A binder for this site had to cover leucine, isoleucine and aromatic side chains spread over helices, strands and loops, while accommodating the charged and polar groups among them. The target was a glycosyl transferase family 1 domain-containing protein from rosids, possibly a single domain of it.

Target sequence: MGYSPNDLVIAIVGSEFLYRGLWLEHSLILRALRPLFPDNLVESEPNFHIKIMLLSRDSTSNYSVAVEAIALNLNYPRGVVKHVTVSDDVDSVLRTADVVIYGSFLEEQSFPEILTKAMCLEKLVIAPDLSNIRKYVDDRVNGYLFPKEIY

Starting 70-residue helical minibinder: LSRIFAYLKVFADAYSELIEKYKPVYEEAQSGGDEEVEEAIKEVDEDMVEAYRDMRRKMREAAEEEEEEQ

Modelled complex:
């Protein structure tokens, strides 16, 4: 949806998709990804463009507004960060992504359903090294696990 | 492929550092009000204070607009 074949699309998901007022996870992920977008915007590889898609089930305008405010204040280039409300068509949205980042590490619960879908679609999954995730994601084989000591 | 992993390492290092830095903010967000959260942000990452204020203001305005439409 609006992406070119030359785009590297990163989808960012949270633990539940519904992100009412819990801005922190997405804000920090966006801040952590910012160094990948240098200010001079020099494209050393013309076939490689990074786009960020933030997924939520929040159908209100509040979350889109929050995402736009954060991206603007982090000086992301225009058109790079996009909020996508996910409804019944999750698979269509996930097929657009090349990489899926699961940024929630607050709870050790069952394996996140969104990650199951992403792996079935053969997407590269990046997730915290939590016991419930480590069971199904093999680091540097079918995904990438980042340190869990943060929480 | 190897380029993607280099990007992931940059992300992972930065995200891990930010989460550790923001622990006090996260703790305030669990129980504190908006002003306590703002003060916690100011202490650990002053550059993000305006982003937080702007986000809060815009979310409040959007919520009020939706309430009036219903």

All structures and binding effects were computed rather than measured, and may be mistaken. Each design was made from, and compared with, the best one so far, called the reference. Substitutions always refer to the binder.

## Design 1

M48->H was predicted to boost binding and was carried forward. In this loop, methionine had lain against target R31 and L74, whereas histidine met only R31. A backbone hydrogen bond from binder A63 to target N62 also disappeared, so the contacts did not explain the gain.

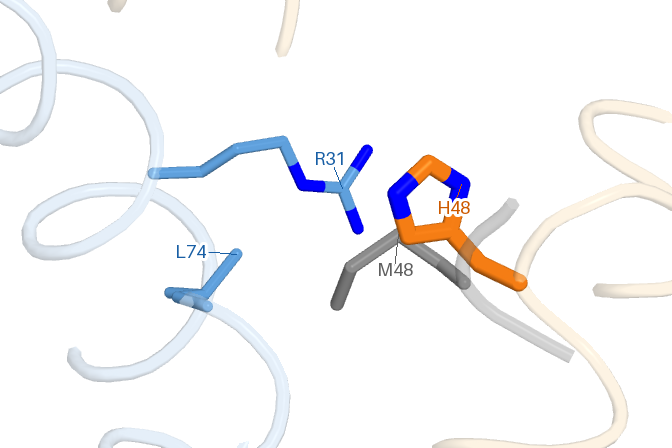
M48->H with target R31 and L74, showing the old side chain in gray, the new one in orange and target residues in blue. Here and below, any dashes link polar atoms that lie close in one sampled model; only those that persist from model to model count as bonds in the text.

## Design 2

With R3->F + D13->N + E68->D, predicted affinity rose, and this design became the reference. R3 in helix 1 had lacked a stable partner in design 1, while phenylalanine settled against target P46, N47 and I50. Positions 13 and 68 made no lasting contact before or after. Added nonpolar packing at position 3 was a plausible cause, although it was not tested alone.

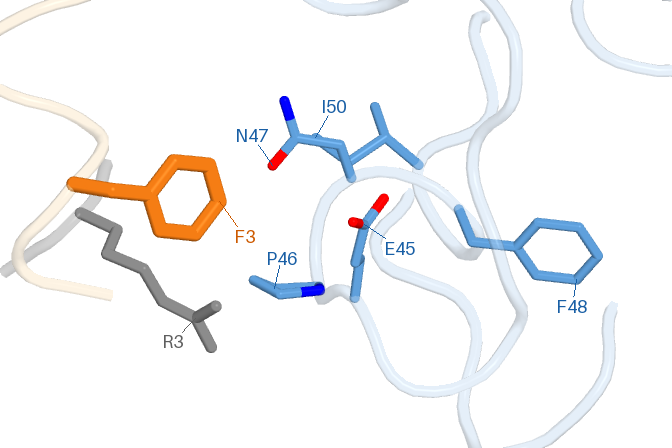
R3->F with target E45, P46, N47, F48 and I50.

## Design 3

F5->Y + N13->V + L18->Y, all in helix 1, gave a large predicted loss. Binder Y5 kept target Y144 and added a hydrogen bond to target R140, while V13 remained unengaged. Binder Y18 retained target L28 and R31 and also reached A32. These added contacts did not account for the result, though the larger ring at position 18 may have fitted poorly.

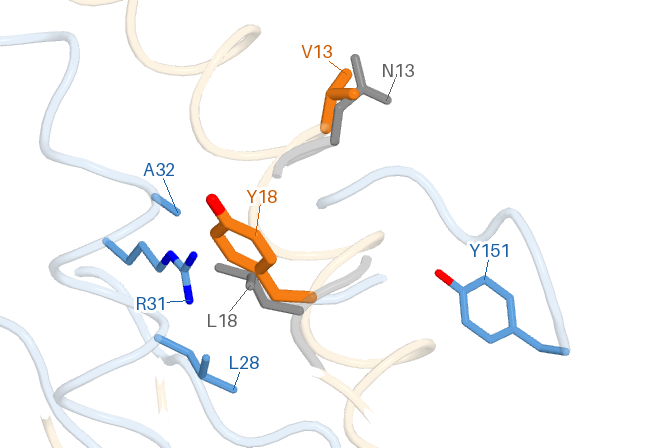
L18->Y and N13->V with target L28, R31, A32 and Y151.

## Design 4

The modelled interaction became much weaker with A29->L + D45->E + A63->V, and the binder could not be placed reliably. In the reference, A29 had grazed target R20 and G21, A63 had grazed target N62, and loop residue D45 had formed a salt bridge with target R31. Extra bulk at either alanine, or a longer acidic side chain, might have disturbed the fit.

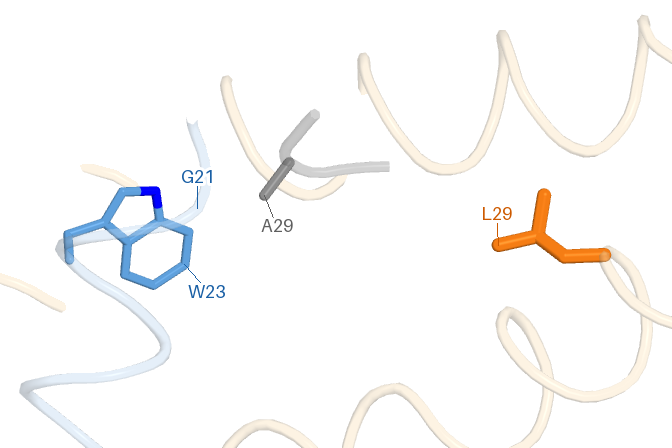
A29->L laid onto the earlier design's pose, with target G21 and W23.

## Design 5

F5->Y + K9->S + A14->Y left predicted binding about the same and was not retained. Along helix 1, position 5 exchanged target Y144 for L124, S9 brushed target R140, and Y14 met target A32 as alanine had. The apparent tolerance of F5->Y here pointed toward N13->V or L18->Y as the liability in design 3.

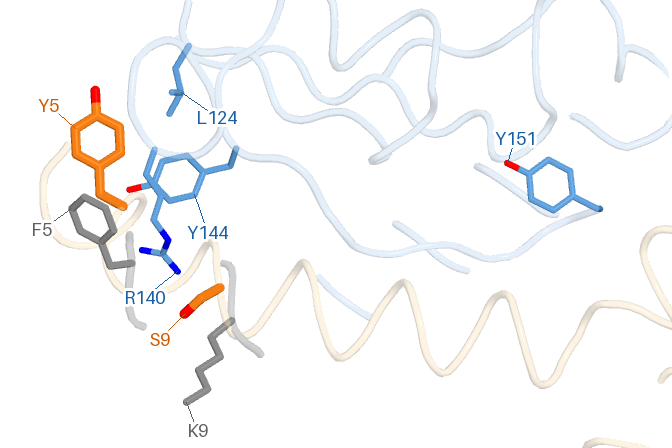
F5->Y and K9->S with target L124, R140, Y144 and Y151.

## Design 6

A12->I + H48->Q + K58->V made a far poorer predicted binder. Position 12 in helix 1 still met target F146, Q48 reached target W23 as well as R31, and V58 gave up light contact with target V65, A69 and L72. Binder A51 and D54 both lost target N73, suggesting that helix 3 was less well seated.

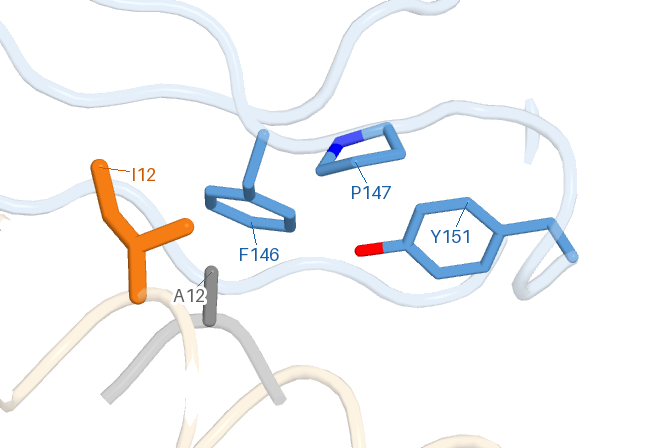
A12->I with target F146, P147 and Y151.

## Design 7

Predicted affinity fell sharply with K9->R + V25->T + Y26->L. In helix 1, R9 gained target Y151, T25 lost valine's contact with target L24, and L26 kept target L24 but exchanged F105 for L28. The binder shifted, and its Y22 lost both target L24 and a hydrogen bond to target R31. A more polar position 25 or the missing ring at 26 may have loosened this region.

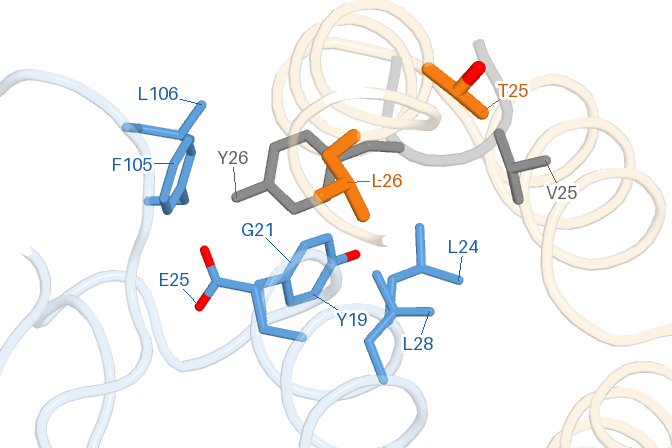
Y26->L and V25->T with target residues including L24, E25, L28 and F105.

## Design 8

L1->F + F11->L + A12->F was predicted to diminish binding greatly. Binder F11 had nestled among target I29, A32, L33, I101 and F146, whereas leucine lay against A32, L33, P35 and L36. The new F12 reached target I101 and I126 besides F146, and position 1 lost target L8. A ring at position 12 apparently could not make up for the other changes.

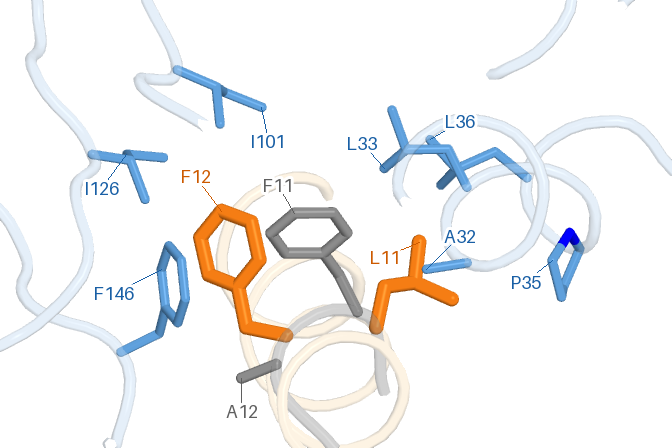
F11->L and A12->F with target A32, L33, P35, L36, I101, I126 and F146.

## Design 9

Y7->R + L8->A + Y22->N produced a large predicted loss, with no dependable binding arrangement. In helix 1, Y7 had covered target P35 and L36, L8 had met target I126 and Y144, and Y22 had lain against target L24, L28 and R31. The tyrosines had also hydrogen-bonded to target N47 and R31, respectively. Removing so much nonpolar surface probably undermined the helix's grip.

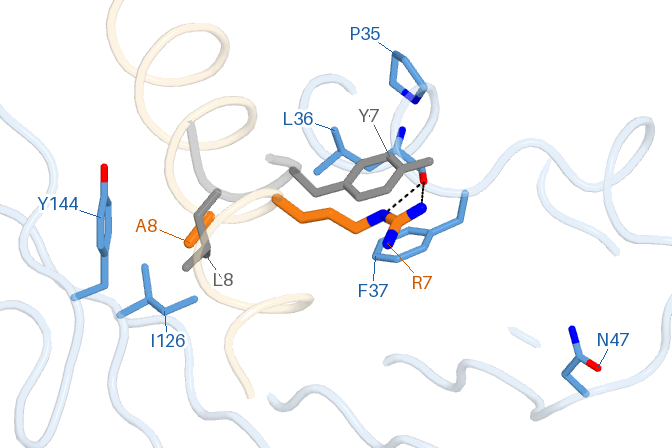
Y7->R and L8->A with target P35, L36, F37, N47, I126 and Y144.

## Design 10

E66->D made no appreciable difference to predicted affinity, so design 2 remained the reference. Neither acidic side chain held a steady target contact from this position late in helix 3, consistent with the neutral result.

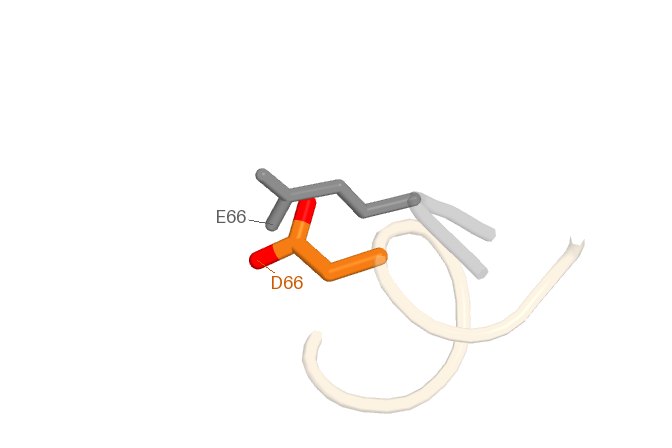
E66->D, with the old binder laid onto the new pose and no target residue near enough to draw.

## Design 11

A51->V weakened the modelled interaction. In helix 3, alanine had rested against target N73, and valine reached I70 too. Although some contacts formed elsewhere, binder M55 lost target A69, Y7 lost target P35, and Y22 lost its hydrogen bond to target R31. The branched side chain may have nudged the helices out of their preferred fit.

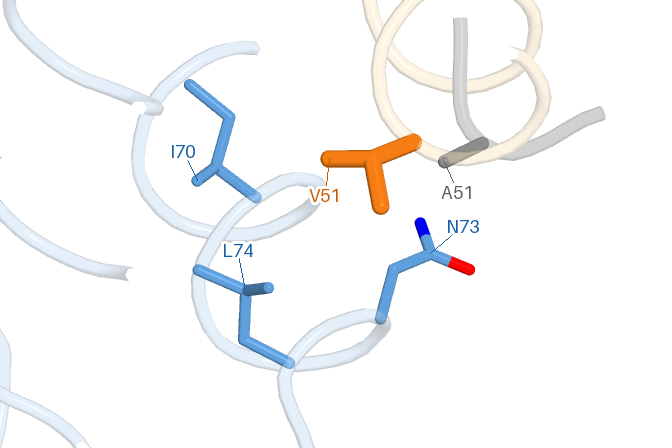
A51->V with target I70, N73 and L74.

## Design 12

F11->M + Y15->E + S31->Q yielded a much poorer predicted binder whose position on the target was uncertain. Binder F11 had filled its hydrophobic pocket, while Y15 had contacted target L28, I29 and F146 and hydrogen-bonded to the backbone of target G103. Binder S31 had only skimmed target R20. Losing both rings and bringing a charge into nonpolar surroundings was the likely cost.

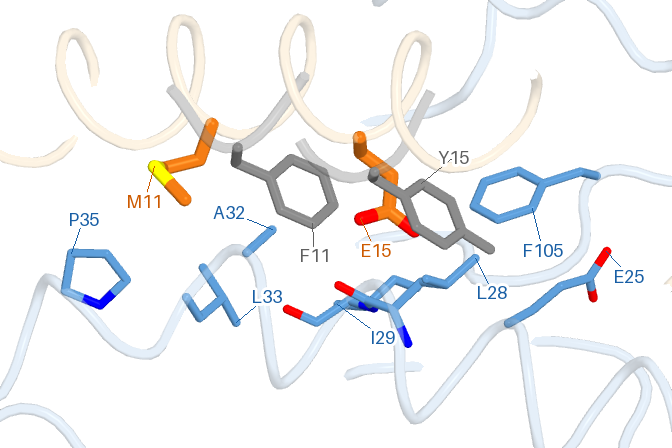
Y15->E and F11->M with target E25, L28, I29, A32, L33, P35 and F105.

## Design 13

With F11->N, predicted affinity fell steeply, and no reliable complex emerged. This single substitution isolated the importance of position 11. A small polar amide presumably could neither fill the space among target I29, A32, L33, I101 and F146 nor find hydrogen-bond partners in their side chains.

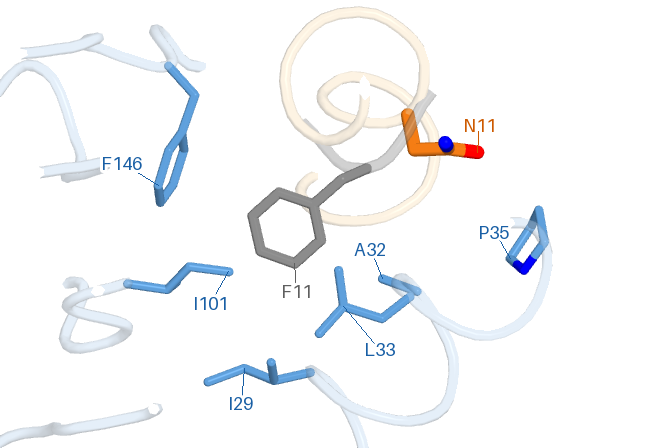
F11->N laid onto the earlier design's pose, with target I29, A32, L33, P35, I101 and F146.

## Design 14

I19->V + Y26->F + E66->D brought a predicted gain and became the reference. In helix 1, V19 preserved the contact with target F105, while F26 lay against target L24, E25 and L28 instead of L24 and F105. Binder D66 now hydrogen-bonded to target S61. Because E66->D alone had been neutral, the helix 1 substitutions probably contributed, but their effects were not separated.

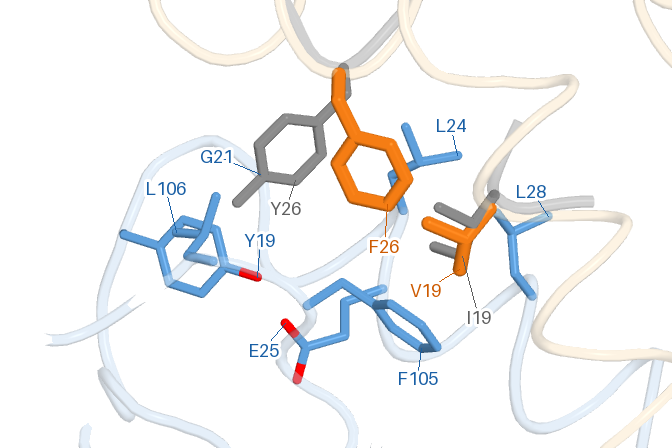
Y26->F and I19->V with target residues including L24, E25, L28 and F105.

## Design 15

D54->I was predicted to diminish binding severely. Aspartate in helix 3 had hydrogen-bonded to target N73, whereas isoleucine could only rest against I70 and N73. Farther away, binder Y15 lost target F105 and F146, and V37 lost target W23. Added nonpolar contact seemed a poor replacement for the polar interaction.

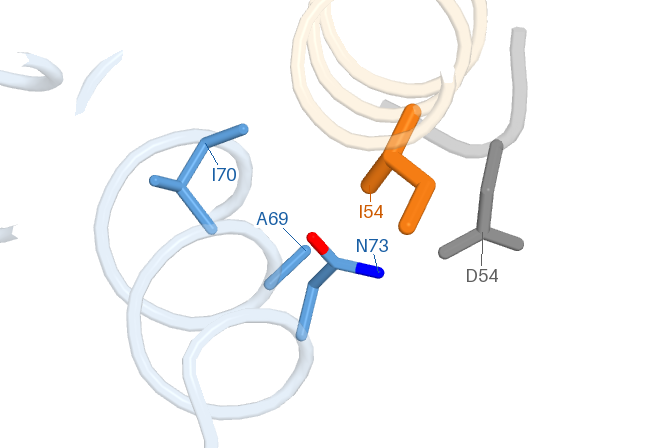
D54->I with target A69, I70 and N73.

## Design 16

The modelled interaction grew far weaker with A14->D + Y22->N + Y52->F, leaving no trustworthy placement. Binder A14 had faced target A32, Y22 had spanned target L24, L28 and R31, and Y52 had met target W23. Y22->N had also accompanied the large predicted loss in design 9, but a new charge beside target A32 was another plausible cause.

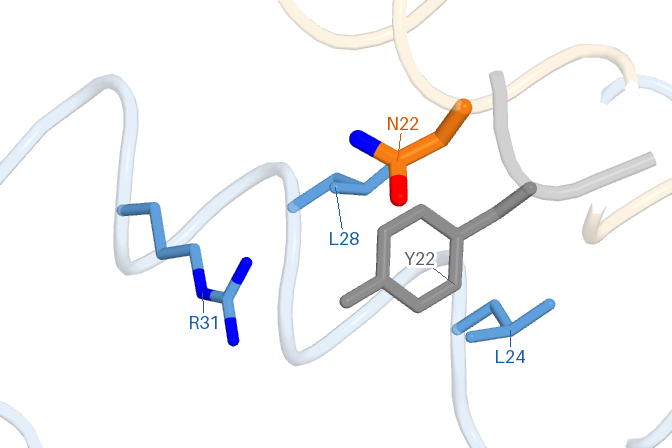
Y22->N with target L24, L28 and R31.

## Sequence and site preferences

Design 14 was the best overall and a far better predicted binder than the start. It carried R3->F + D13->N + I19->V + Y26->F + M48->H + E66->D + E68->D.

Final sequence: LSFIFAYLKVFANAYSELVEKYKPVFEEAQSGGDEEVEEAIKEVDEDHVEAYRDMRRKMREAAEEDEDEQ

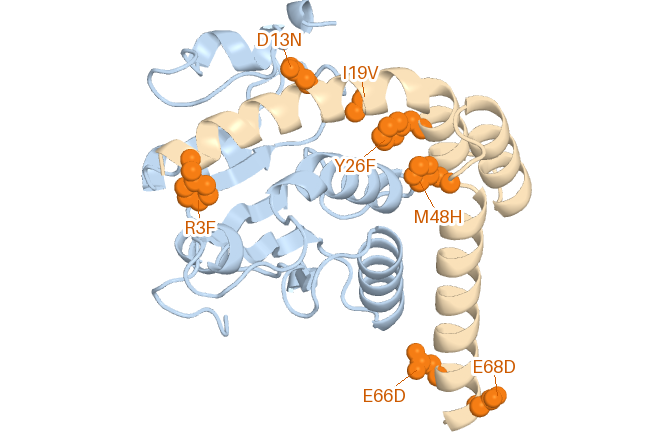
The final complex, with the target pale blue, the binder pale orange and side chains differing from the start as orange spheres.

The predictions favored an aromatic, largely nonpolar face on binder helix 1. The clearest case was F11, in the pocket formed by target I29, A32, L33, I101 and F146. Combined substitutions also supported F3 near target P46 and I50, Y7 over target P35 and L36, L8 against target I126, and F26 beside target L24 and L28. Binder Y15 and Y22 coupled ring packing with hydrogen bonds to the target's G103 backbone and R31, respectively.

Elsewhere, the favored design held target R31 with D45 and H48, covered target W23 with V37, Y52 and M55, and met target N73 with a small A51 and a hydrogen-bonding D54. The predictions argued most directly against a small polar residue at 11, branching at 51 and a nonpolar replacement at 54, and less directly against trading the tyrosines at 7, 15 and 22 for charged or small polar side chains.